# Reshaping a nanobody against an archaeal methionine aminopeptidase

The target is methionine aminopeptidase from Saccharolobus solfataricus, an enzyme that removes the initiator methionine from new proteins. The site is made mostly of loops and strands, and mixes histidines, charged residues and hydrophobic side chains.

Target sequence: MTEDELNKLLLAGKIAAKARDEVSLDVKASAKVLDICEEVESIIIENKAFPSFPCNISINSEAAHYSPTINDEKRIPEGAVVKLDLGAHIDGFISDTAITISLDSRYQRLLDASKTALEAAITNFKAGLSIGEIGRVIEKVIRAQGYKPIRNLGGHLIRRYELHAGVFIPNVYERGLGVIQSDSVYAIEPFATDGGGEVVEGKSITIYSLKNPNIKGLSSRENELIDFIYTRFNYLPFSERWLKEFSTNVDELRNNIKNLVKKGALRGYPILIEIKKGVVSQFEHTVIVKGDSIIVSTKSL

The starting binder, a nanobody (VHH): QVQLVESGGGVVQPGRSLRLSCAASGFTFSYYDMGWYRQAPGKQRELVATISSSGGSTNYADSVKGRFTISRDNSKNTMYLQMNSLKPEDTAVYYCAAGRYYEWGLSYDYWGQGTQVTVSS

Numbering is sequential along each chain and follows no antibody scheme. Every structure and every effect on binding described here is computed rather than measured. Each step makes one or more swaps in the template, the best design so far, and is compared with it.

## CDR2 and the target's glutamates

The first step pairs p.Thr50Ser with p.Tyr110Val, and the binder is predicted to bind slightly less avidly than the template. Position 50 in CDR2 and position 110 in CDR3 make no lasting contact with the target before or after, so the contacts do not explain the dip. Neither swap is kept.

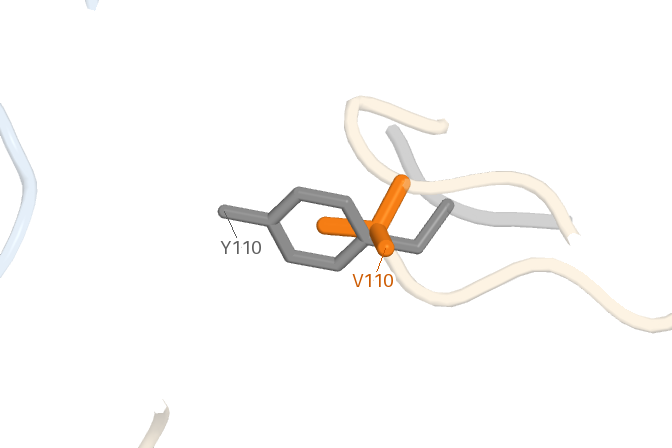
The p.Tyr110Val swap, old side chain in gray and new in orange, with no target residue (blue in other close-ups) near enough to draw. Dashes in these pictures mark polar contacts in a single prediction; a bond that most other predictions lack is treated as absent in the text.

With p.Thr50Ser and p.Ser54Thr, the modelled binder probably binds less tightly. Its Thr54 keeps serine's backbone and side-chain hydrogen bonds to target Glu198 and also rests against that residue, while Ser50 stays out of contact. Farther off, binder Glu103 and Trp104 stop packing against target His164. The extra methyl group brings no evident gain in this pairing, and the template stands.

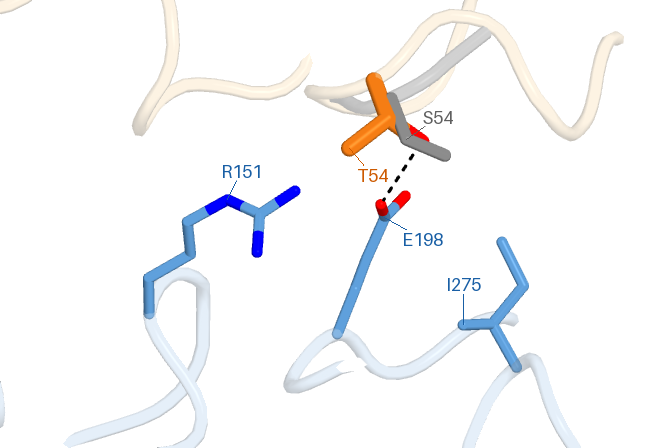
The p.Ser54Thr swap with target Arg151, Glu198 and Ile275.

If the binder takes on p.Thr50Arg, its engagement with the target is predicted to be enhanced. Where threonine had no steady partner, the long, positive arginine forms a salt bridge with target Glu201. That charge pair is the likely source of the gain, which comes even though binder Glu103 loses its packing against target His164. Arg50 joins the template.

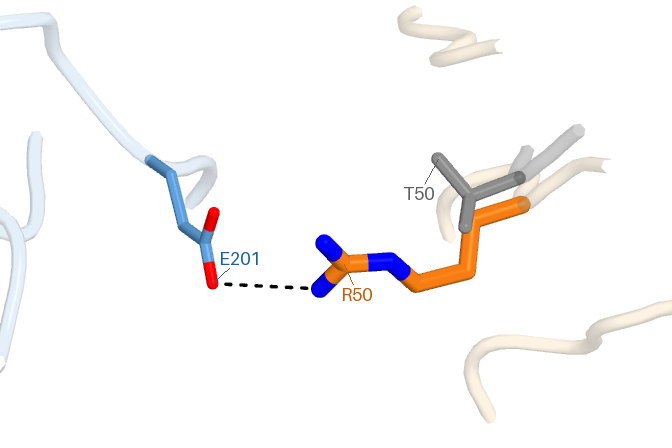
The p.Thr50Arg swap with target Glu201.

## CDR3 among histidines and acidic residues

Carrying p.Tyr102Phe and p.Ser107Tyr, the binder is computed to bind worse than the template. Without the hydroxyl, its residue 102 still lies against target His164, Gly166 and Phe168 but lets go of Val167. Binder Tyr107 packs against target His164, which serine only grazed. The two effects cannot be separated, and both swaps are dropped.

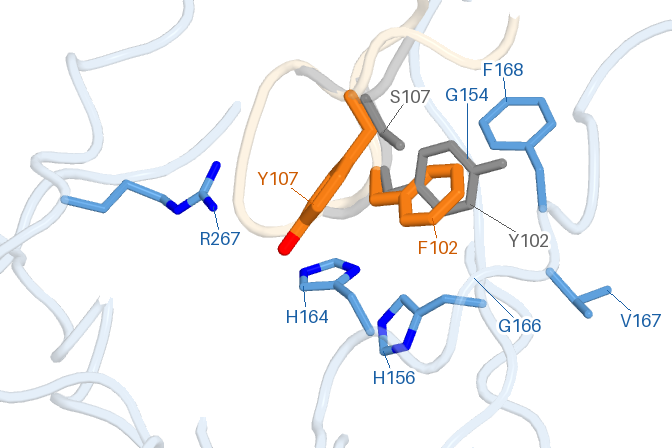
The p.Tyr102Phe and p.Ser107Tyr swaps with target residues including His164, Gly166, Val167 and Phe168.

Relative to the template, p.Arg50Ser with p.Glu103Asp is predicted to disfavor complex formation. Ser50 gives up the salt bridge to target Glu201, plausibly part of the cost. The shorter Asp103 loses hydrogen bonds to target His65 and His156 and gains a backbone bond to Gly154. Like glutamate, it holds a negative charge close to the target's acidic Asp85, Asp96, Glu189 and Glu284. The template is unchanged.

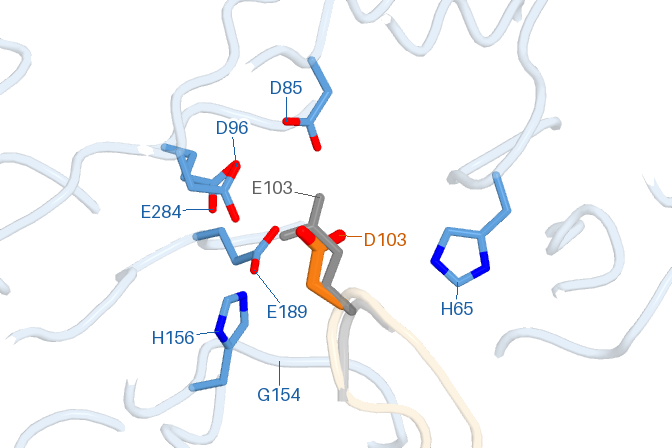
The p.Glu103Asp swap with target His65, Asp85, Asp96, Gly154, His156, Glu189 and Glu284.

The binder with p.Tyr102His and p.Glu103Gly is expected to bind more avidly than the template. Gly103 removes the negative charge beside the acidic cluster. It loses the hydrogen bond to target His156, but its backbone still bonds to His65 and now also to Gly154. Binder His102 packs less widely than tyrosine, keeping target Phe168 and adding a backbone hydrogen bond to His164. Relief from repulsion without added bulk is a reasonable reading, though this step isolates neither swap. Both are carried forward.

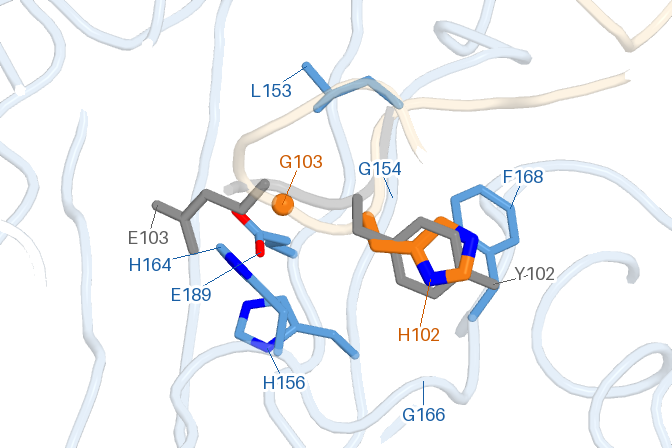
The p.Glu103Gly and p.Tyr102His swaps with target residues including Gly154, His156, His164, Phe168 and Glu189.

## Across the binding loops

With p.Asp33Thr, p.Ser53Tyr, p.Tyr101Ser and p.Gly105Asp, the binder is predicted to bind far less tightly. No reliable bound arrangement emerges, so only the old contacts can be read. Binder Asp33 in CDR1 hydrogen-bonds to target Asn152, Ser53 in CDR2 bonds to target Arg151 and Glu198, and Gly105 only skims the surface.

Binder Tyr101 is more deeply engaged. Its backbone pairs with target Asn152 and Gly154, it packs against Asn152, Leu153, Val199, Glu201 and Leu272, and it hydrogen-bonds to Glu201. Serine could hardly fill that space, but any of the swaps may contribute, and none is kept.

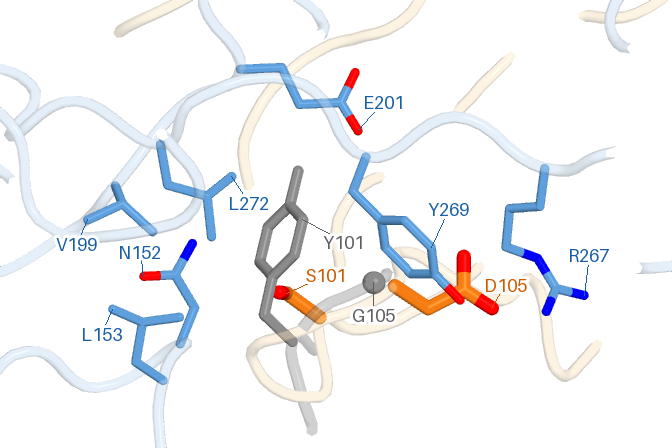
The p.Tyr101Ser and p.Gly105Asp swaps with target residues including Asn152, Leu153, Glu201, Arg267 and Tyr269.

If the binder takes on p.Arg50Ser, p.His102Tyr and p.Gly103Met, its predicted engagement is severely impaired. The salt bridge to target Glu201 disappears again. Binder Tyr102 packs against target His156, His164 and Phe168 but lacks the backbone bond to His164. Binder Met103 reaches target Ala64, His65 and Asp85 while losing the backbone bond to Gly154. The added packing apparently cannot make up for the lost polar contacts, and the template stays.

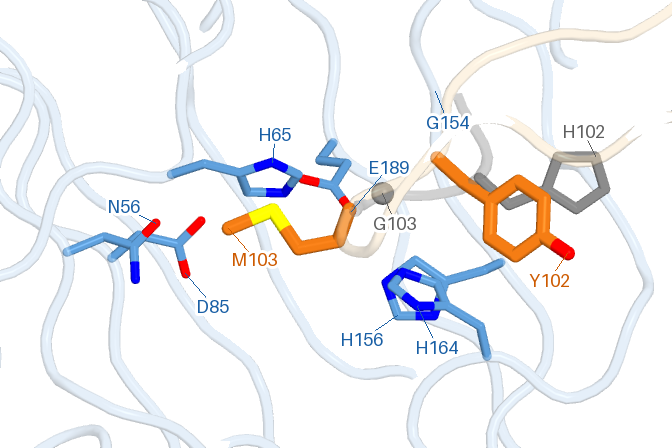
The p.His102Tyr and p.Gly103Met swaps with target residues including His65, Asp85, Gly154, His156 and His164.

Carrying p.Tyr32Asn, p.Ser52Lys, p.Ser53Tyr and p.Tyr101Leu, the binder is computed to bind far worse, and its placement on the target becomes uncertain. In the template, Tyr32 packs against and hydrogen-bonds to target Glu174, while Ser52 makes only glancing contact. As in the earlier four-swap step, Ser53 becomes bulky and Tyr101 loses its ring and hydroxyl. That casts suspicion on both positions without settling which matters. The set is discarded.

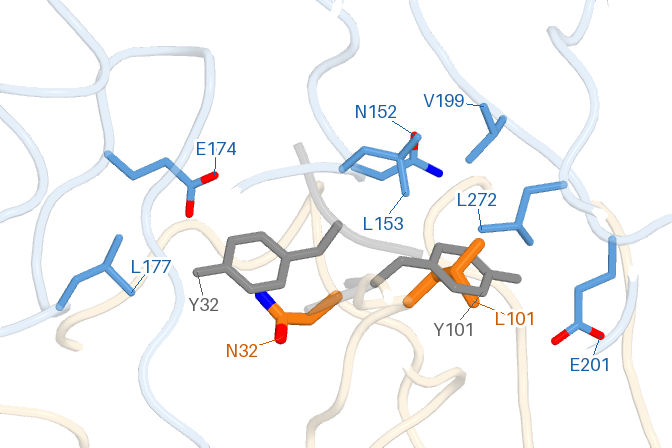
The p.Tyr101Leu and p.Tyr32Asn swaps with target residues including Asn152, Leu153, Glu174, Val199 and Glu201.

## The hydrophobic patch and its rim

Relative to the template, the combination of p.Ser53Gly, p.Trp104Met, p.Ser107Tyr, p.Tyr108Trp and p.Tyr110His is predicted to favor complex formation slightly. Flexible Met104 occupies much the same patch as tryptophan, against target Phe53, His65, His164, Ile207 and Tyr269, trading Leu163 for Pro237. Binder Tyr107 adds packing against target His164, while Trp108 and His110 have no steady partner.

Binder Gly53 keeps its backbone bond to target Glu198 but gives up serine's side-chain bonds. In CDR1, Ser30 loses its bond to target Arg151, and Tyr31 its packing against target Glu174. The small net gain cannot be assigned to one swap, and all five enter the template.

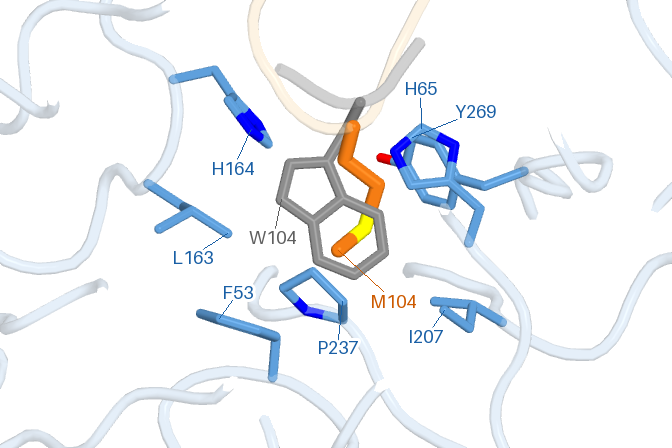
The p.Trp104Met swap with target Phe53, His65, Leu163, His164, Ile207, Pro237 and Tyr269.

The binder with p.Met104Phe, p.Gly105Asp and p.His110Tyr is expected to bind about as avidly as the template. Phe104 keeps methionine's contacts and adds target Asn56 and Leu163. Asp105, where glycine hardly made contact, forms a salt bridge with target Arg267 and hydrogen bonds to His164 and Tyr269. Binder Tyr110 just brushes target Leu177. The richer contacts do not explain the flat result, a reminder that a busier interface need not be a better one. The template is retained.

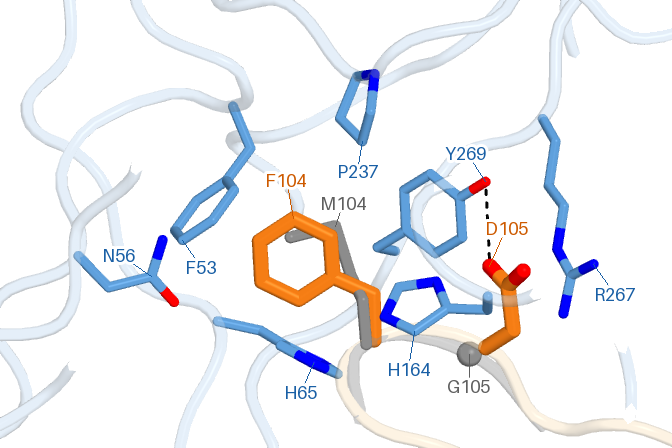
The p.Met104Phe and p.Gly105Asp swaps with target residues including Phe53, Asn56, His164, Arg267 and Tyr269.

## CDR3 beside target Phe168

With p.Arg100Glu and p.His102Val, the modelled binder binds far less tightly and cannot be placed with confidence. In the template, Arg100 lies against target Asn152 and Phe168 and forms a salt bridge with Glu174, while His102 touches target Gly166 and Phe168. Glutamate would turn that attraction into repulsion, a plausible cause, although the branched valine may share the blame. Neither swap is kept.

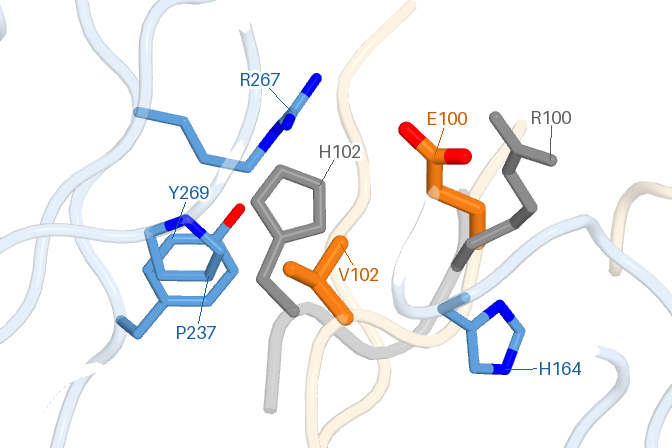
The p.His102Val and p.Arg100Glu swaps, with the old binder laid onto the new pose, and target His164, Pro237, Arg267 and Tyr269.

If the binder takes on p.His102Leu alone, its engagement is predicted to be impaired. Leucine keeps the backbone bond to target His164 and the packing against Gly166 and Phe168, and even adds Val167. Meanwhile, binder Tyr107 shifts from target His164 to Gly166. These contacts offer no clear cause, though histidine's compact, polar ring may suit the spot better than an aliphatic chain. His102 stays.

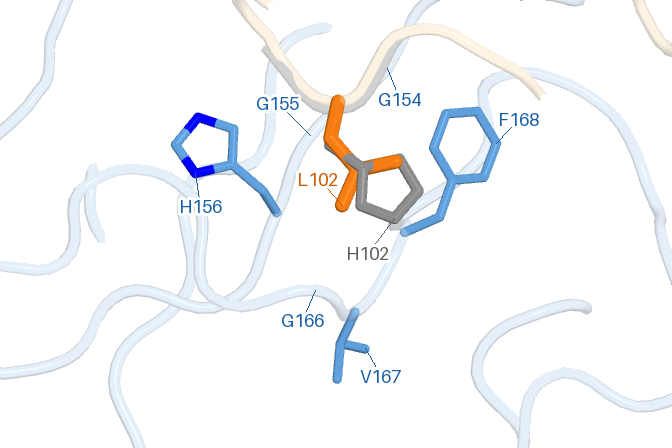
The p.His102Leu swap with target residues including His156, Gly166, Val167 and Phe168.

Carrying p.His102Glu and p.Met104Phe, the binder is computed to bind worse than the template. Glu102 packs more widely and hydrogen-bonds to target His164 and the backbone of Val167 and Phe168. Phe104, however, loses methionine's hold on target His164 while gaining Leu163. The backbone bonds from binder Gly103 to target Gly154 and from binder Leu106 to target Arg267 also vanish. The new side-chain bonds may come at the expense of the loop's fit, and the pair is dropped.

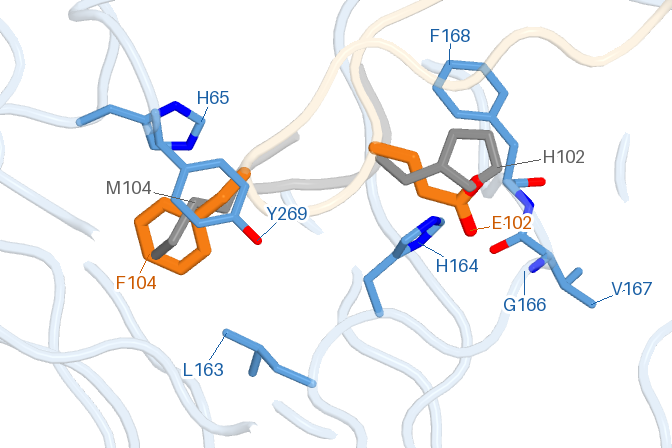
The p.Met104Phe and p.His102Glu swaps with target residues including Leu163, His164, Val167 and Phe168.

Relative to the template, p.His102Trp with p.Met104Phe is predicted to strongly disfavor complex formation. Phe104 preserves methionine's contacts and adds target Leu163. Trp102 spreads over target His156, His164, Gly166 and Phe168, but its backbone bond to His164 is gone, as is the bond from binder Gly103 to target Gly154. Since Phe104 was tolerated earlier in different company, the bulky tryptophan is the likelier cause. The template holds.

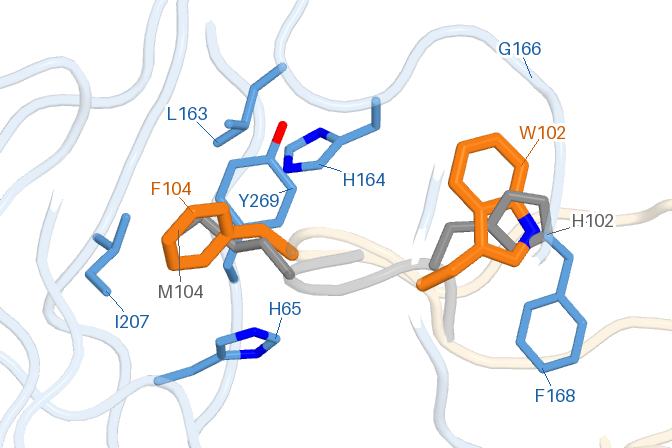
The p.Met104Phe and p.His102Trp swaps with target residues including His65, Leu163, His164, Gly166 and Phe168.

## The whole interface

The best design carries p.Thr50Arg, p.Ser53Gly, p.Tyr102His, p.Glu103Gly, p.Trp104Met, p.Ser107Tyr, p.Tyr108Trp and p.Tyr110His. It is predicted to bind far better than the starting nanobody, with a confidently modelled interface.

Final sequence: QVQLVESGGGVVQPGRSLRLSCAASGFTFSYYDMGWYRQAPGKQRELVARISGSGGSTNYADSVKGRFTISRDNSKNTMYLQMNSLKPEDTAVYYCAAGRYHGMGLYWDHWGQGTQVTVSS

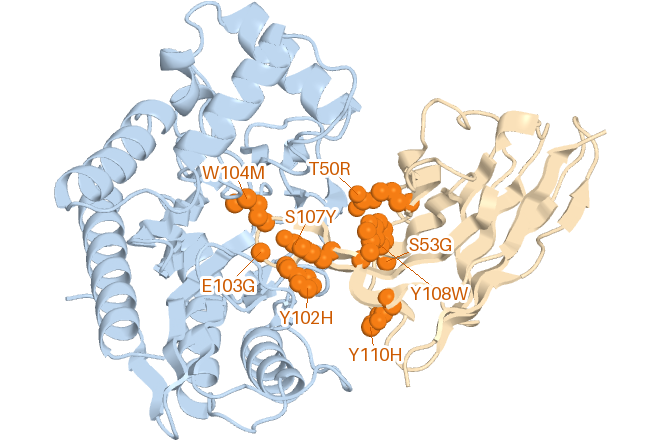
The whole final complex, with the target in pale blue, the binder in pale orange and side chains that differ from the start as orange spheres.

The predictions favor a binder that answers this target's acidic residues with positive charge: Arg50 opposite target Glu201, the only gain traced to a single swap, and Arg100 opposite target Glu174. Binder Tyr32, Asp33 and Ser54 support these with hydrogen bonds.

CDR3 carries most of the interface. There the predictions favor keeping Tyr101, with its ring and hydroxyl, followed by a compact histidine at 102 and glycine at 103, whose backbones bond to target His164, His65 and Gly154. Position 104 suits a sizeable hydrophobic side chain, with methionine, tryptophan and phenylalanine all occupying the patch. Most of these preferences rest on grouped swaps and are correspondingly tentative.

The designs to avoid, by the same predictions, put acid or bulk at binder position 103, replace His102, reverse the charge at 100, or remove Tyr101 while enlarging residue 53. They also argue against accepting extra side-chain packing when it costs the CDR3 backbone its hydrogen bonds to the target.